Nanobody substitutions at the surface of an ArsR-type domain

The target was a bacterial protein with an ArsR-type helix-turn-helix domain, a fold common in DNA-binding regulators. The site spanned one helix face, the end of another helix and the loop after it. All structures here were modeled, and the binding outcomes are predictions rather than measurements.

Target: MANDTFSALADPTRRGILELLAGNPELSATQIYERFDVSPQAISQHLKILRETQLVRVEKRAQQRIYSLNIDPVKELEHWAQAIRQQWDGRLNAMDRVLAEEMAKRKANQANHENKGE

Starting nanobody: EVQLVESGGGLVQPGGSLRLSCAASGRTDSIAMMGWFRQAPGQEREFVALISWFGLTTDYSDSAKGRFTISRDNAKNTVYLQMNSLKPEDTGVYFCAASRKYGSTKYYWGQGTQVTVSS

Numbering is sequential along each chain, not by an antibody scheme. The binder's CDR2 began against target Arg15 and Glu19, while CDR3 lay along target Arg35, Phe36 and Asp37.

The first variant was W53R/L56M/G103M. In CDR2, the backbones of Trp53 and Leu56 hydrogen-bonded to target Glu19, and Leu56 also bonded to Arg15 and packed against both. Gly103 in CDR3 only grazed target Asp37. The predicted result was a large gain over the start, making this the current lead. Arg53 and Met56 kept the old contacts, Met103 reached target Pro12 and Val38, and binder Gly55 gained a backbone bond to Glu19, though binder Phe54 left Ala22. Covering that nonpolar patch plausibly helped, but no substitution was isolated.

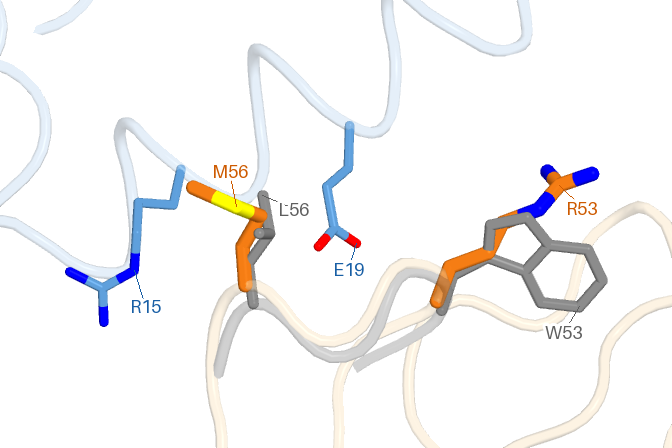
L56M and W53R beside target Arg15 and Glu19, with old side chains gray, new ones orange and target residues blue. These views use one predicted model apiece and draw its polar contacts as dashes; the description keeps to bonds found in a majority of the models.

Next came G55F/T57S/Y102L. Gly55 bonded to target Glu19 and Thr57 to Arg15. Tyr102 in CDR3 packed against target Gly16 and Phe36, hydrogen-bonded to Glu19, and paired its backbone with Arg35 and Asp37. Following these substitutions, the binder was predicted to bind far more weakly than the current lead. No reliable pose emerged. Losing the tyrosine or crowding the glycine's turn could each explain that.

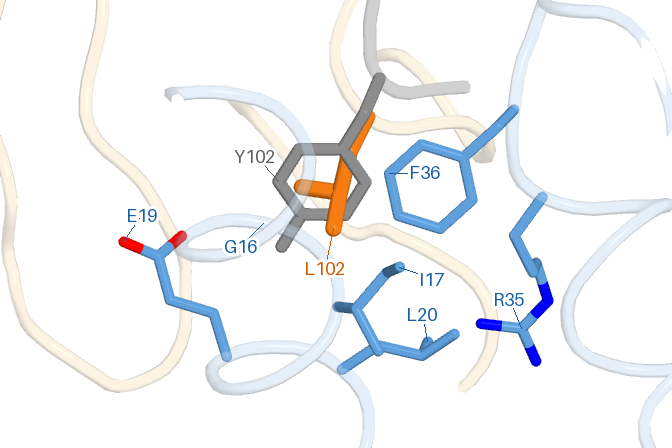
Y102L with target Gly16, Glu19, Arg35 and Phe36.

A32I enlarged a CDR1 alanine that hardly reached target Arg35. Its predicted effect was to reduce binding, so it was dropped. Ile32 packed against Arg35, but binder residues 53, 55 and 56 lost their backbone bonds to Glu19. In this background, the added bulk may have displaced CDR2.

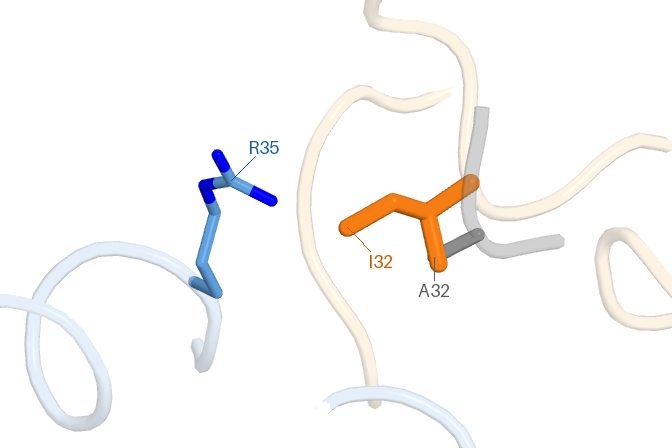
A32I next to target Arg35.

F54R/M103S replaced Phe54, which packed on and backbone-bonded to target Glu19, and Met103, which covered Pro12 and Val38. The pair probably impaired binding severely, according to the prediction, and was discarded. The model gave no trustworthy pose. Both changes traded nonpolar packing for polar groups, and either could have been responsible.

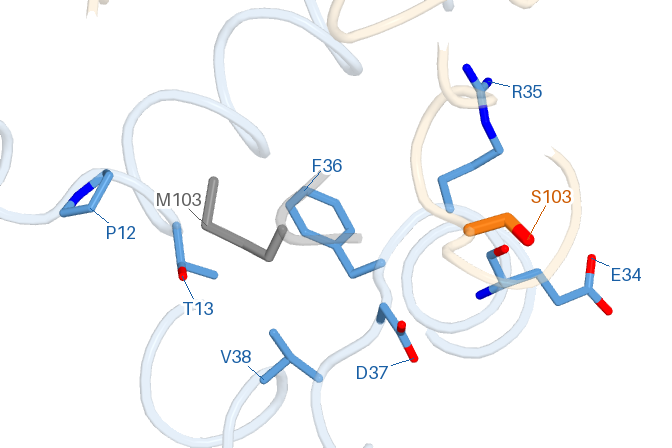
M103S, laid onto the earlier design's pose, near target Pro12, Thr13 and Val38.

T57I removed the CDR2 threonine that hydrogen-bonded to target Arg15. It made for a better predicted binder and became the current lead. Ile57 packed against target Pro12 instead. A proline ring offers a nonpolar surface, and covering it was apparently worth more than a hydrogen bond that water could replace.

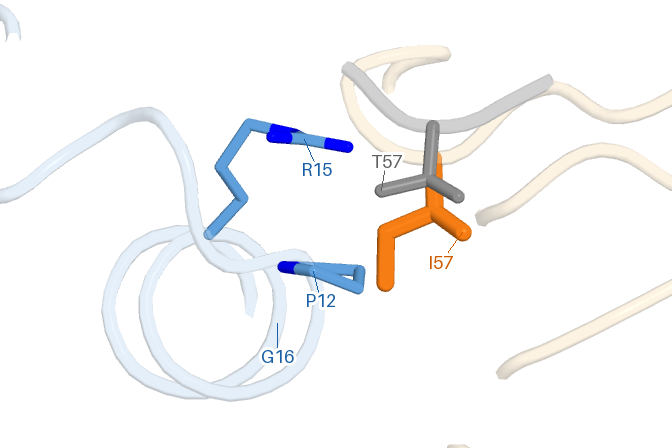
T57I with target Pro12, Arg15 and Gly16.

F54L shrank the side chain resting on target Glu19. With it in place, predicted binding was about the same, and the current lead stood. Leu54 kept both the packing and the backbone bond, suggesting that the aromatic ring was dispensable.

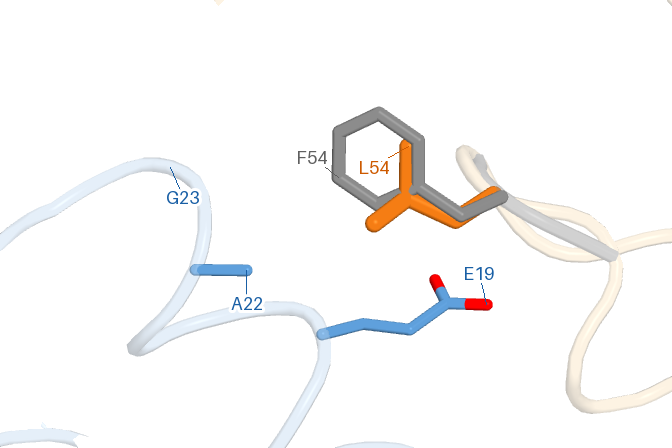
F54L with target Glu19, Ala22 and Gly23.

A32I/F54L then combined the changes at Ala32, which skimmed target Arg35, and Phe54, which lay on Glu19. The computed result was a gain, and the pair joined the current lead. Ile32 packed against Arg35, this time with CDR2's bonds to Glu19 intact. Binder Met103 added target Thr13 and binder Ser104 bonded to Asp37, while binder Ser30 and Arg100 lost backbone bonds to Arg35. Since F54L alone was neutral, Ile32 seemed to help here, perhaps accommodated by Leu54 or Ile57, both absent from its earlier test.

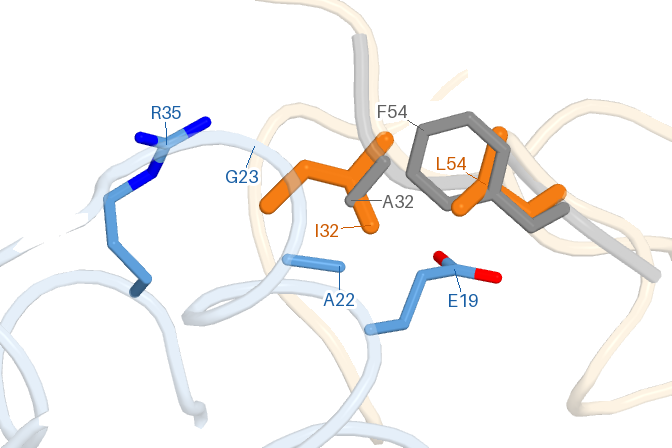
F54L and A32I with target Glu19, Ala22 and Arg35.

S30E/S52N changed Ser30 in CDR1, now without a steady contact, and Ser52 in CDR2, which hydrogen-bonded to target Glu19. Afterward, modeled binding was much weaker, with no dependable pose, and neither was kept. Asparagine may have been too large for the serine's place, though the added charge at 30 could also have mattered.

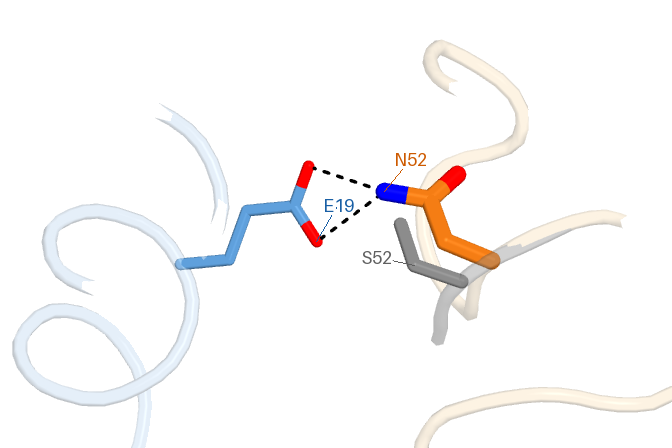
S52N beside target Glu19.

G55Y/Y102M altered Gly55, backbone-bonded to target Glu19, and Tyr102, which bonded to Glu19, Arg35 and Asp37 and packed on Gly16, Glu19 and Phe36. The pair sharply reduced predicted binding and was set aside. The complex could not be modeled with confidence. Methionine lacks tyrosine's ring and hydroxyl, but bulk at 55 again came with the change, so the causes could not be separated.

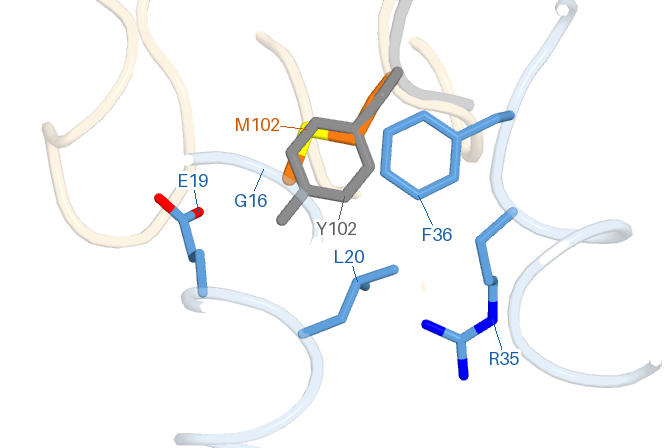
Y102M with target Gly16, Glu19, Arg35 and Phe36.

M56L/M103H exchanged the methionines lying against target Arg15 and Glu19 (Met56) and Pro12, Thr13 and Val38 (Met103). The model indicated that this probably impaired binding, so both methionines stayed. Leu56 kept its backbone bonds but stopped packing on Arg15. His103 bonded to Thr13 and touched Val38 but left Pro12. Binder Lys101 gained a salt bridge to Asp37 while leaving Phe36, binder Gly55 lost its bond, and binder Ser104 stopped packing on Asp37. The new polar contacts apparently did not repay these losses.

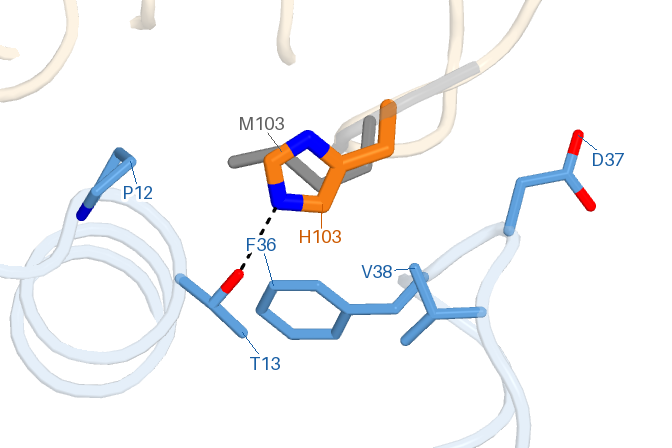
M103H with target Pro12, Thr13 and Val38.

S104D replaced the CDR3 serine that hydrogen-bonded to and packed against target Asp37. It made for a far worse predicted binder and was rejected. Asp104 sat close to Asp37, so a hydrogen bond had most likely given way to repulsion between negative charges.

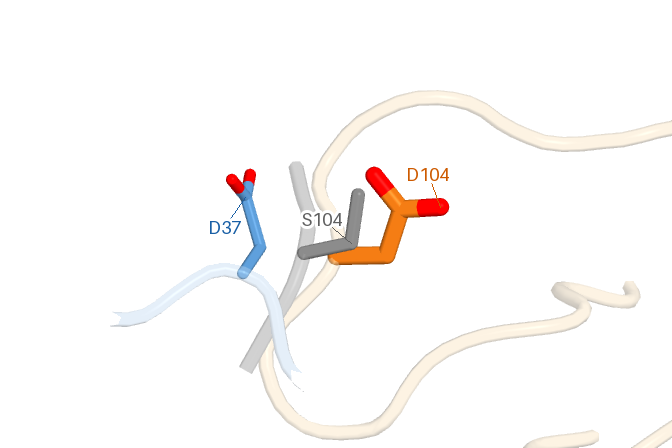
S104D next to target Asp37.

M103Y changed only the methionine spanning target Pro12, Thr13 and Val38. With it in place, binding was expected to be weaker, and Met103 was retained. Tyr103 hydrogen-bonded to Thr13 and packed on Thr13, Phe36 and Val38, and binder Arg53 gained a bond to Glu19's backbone. However, the Pro12 contact vanished, binder Lys101 left Phe36, and binder Tyr102 stopped packing on Glu19. A flexible chain probably fitted this patch better than a rigid ring.

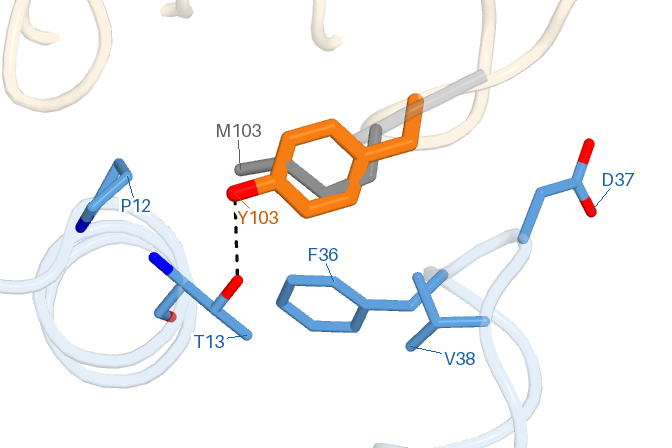
M103Y with target Pro12, Thr13, Phe36 and Val38.

M56Y/I57D changed Met56, on target Arg15 and Glu19, and Ile57, now on Pro12 and Gly16. The predicted result was a heavy loss relative to the current lead, without a credible pose. Aspartate would put a charge against a nonpolar surface, and tyrosine may have crowded the helix.

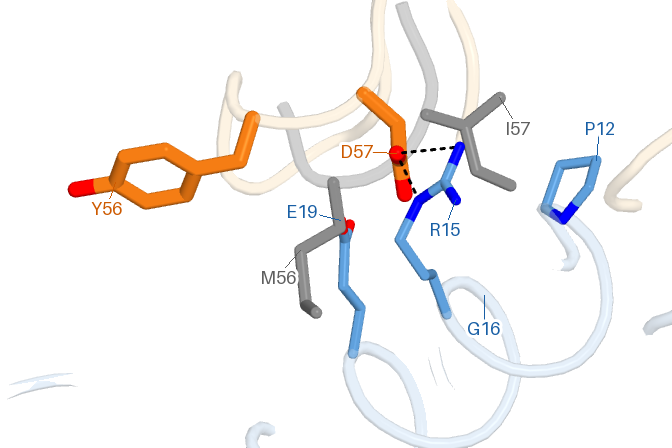
I57D and M56Y with target Pro12, Arg15, Gly16 and Glu19.

I32V/Y102W/T105A involved Ile32 on target Arg35, Tyr102 between Glu19 and Phe36, and Thr105 in CDR3, which only brushed Asp37. Following these changes, the binder was computed to bind much more weakly, and none was kept. Val32 scarcely reached Arg35, and Ala105 remained peripheral. Trp102 kept the backbone pairing and reached target Leu20, but lost Glu19. Binder Ser30 and Arg100 regained their Arg35 bonds, while binder Gly55, Met103 and Ser104 lost links to Glu19, Thr13 and Asp37, respectively. The missing tyrosine hydroxyl was a plausible cause, though not an isolated one.

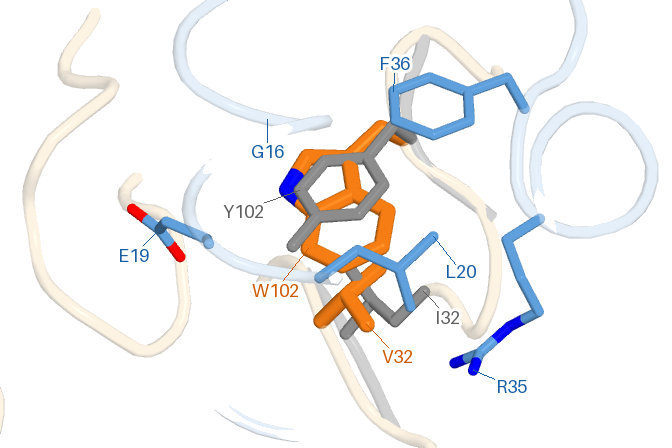
Y102W and I32V with target Glu19, Leu20, Arg35 and Phe36.

R53D reversed the charge of a residue whose backbone bonded to target Glu19. It did essentially nothing to predicted binding, and Arg53 stayed. Asp53 kept that bond despite bringing a like charge near Glu19, and binder Met103 lost Thr13. This position seemed to work mainly through its backbone.

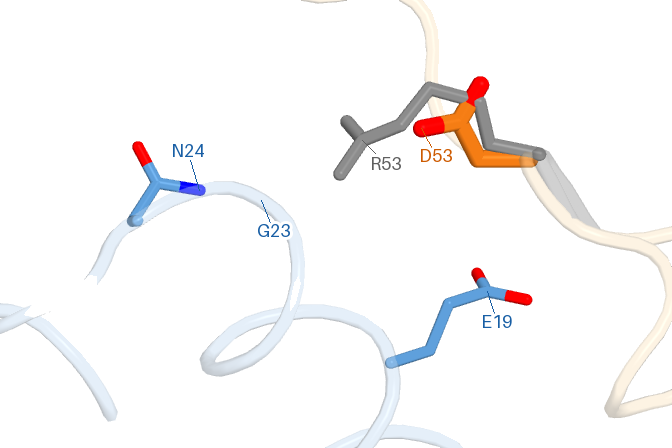
R53D with target Glu19, Gly23 and Asn24.

S52N/M56T/R100A altered Ser52, bonded to target Glu19, Met56, against Arg15 and Glu19, and Arg100 in CDR3, which had little contact with Arg35. By prediction, this probably impaired binding greatly, and it was dropped. No convincing pose was found. Asn52 had now appeared twice with this result, but never alone, and the shorter Thr56 could also have cost packing.

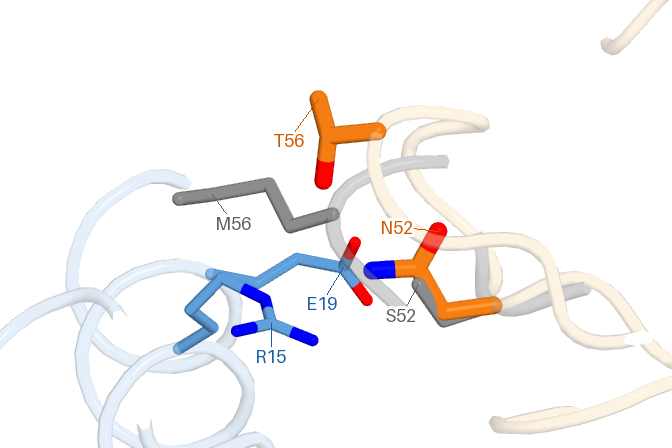
M56T and S52N, laid onto the earlier design's pose, with target Arg15 and Glu19.

The best design overall was therefore A32I/W53R/F54L/L56M/T57I/G103M, with a confidently modeled interface and far better predicted binding than the start.

Final nanobody: EVQLVESGGGLVQPGGSLRLSCAASGRTDSIIMMGWFRQAPGQEREFVALISRLGMITDYSDSAKGRFTISRDNAKNTVYLQMNSLKPEDTGVYFCAASRKYMSTKYYWGQGTQVTVSS

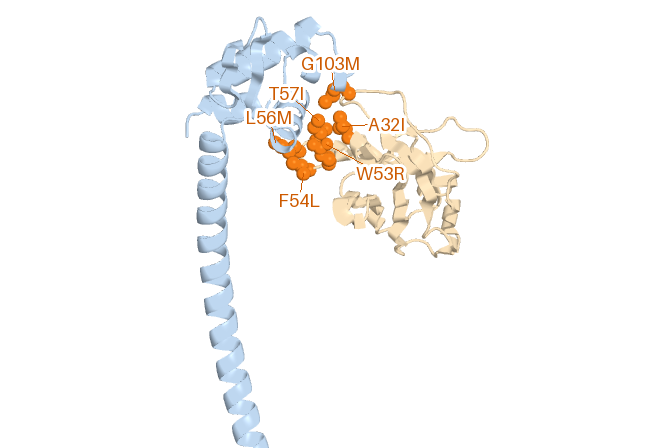
The final complex, with the target pale blue, the binder pale orange and side chains that differ from the start as orange spheres.

The predictions favored a binder that surrounded target Glu19 with hydrogen bonds from Ser52, the backbone of residues 53 to 56, and Tyr102, which also paired with the Arg35 to Asp37 backbone. They favored nonpolar side chains around that core: isoleucine at 57 and flexible methionine at 103 over target Pro12, methionine at 56 along Arg15, leucine or phenylalanine at 54, and isoleucine at 32 against Arg35 once Leu54 and Ile57 were present. Position 104 suited a small, neutral hydrogen-bond donor facing target Asp37, while 53 tolerated either charge. The clearest things to avoid were an acid at 104 and tyrosine at 103. Replacing Ser52, Gly55 or Tyr102 also looked risky, although those were only tested alongside other substitutions.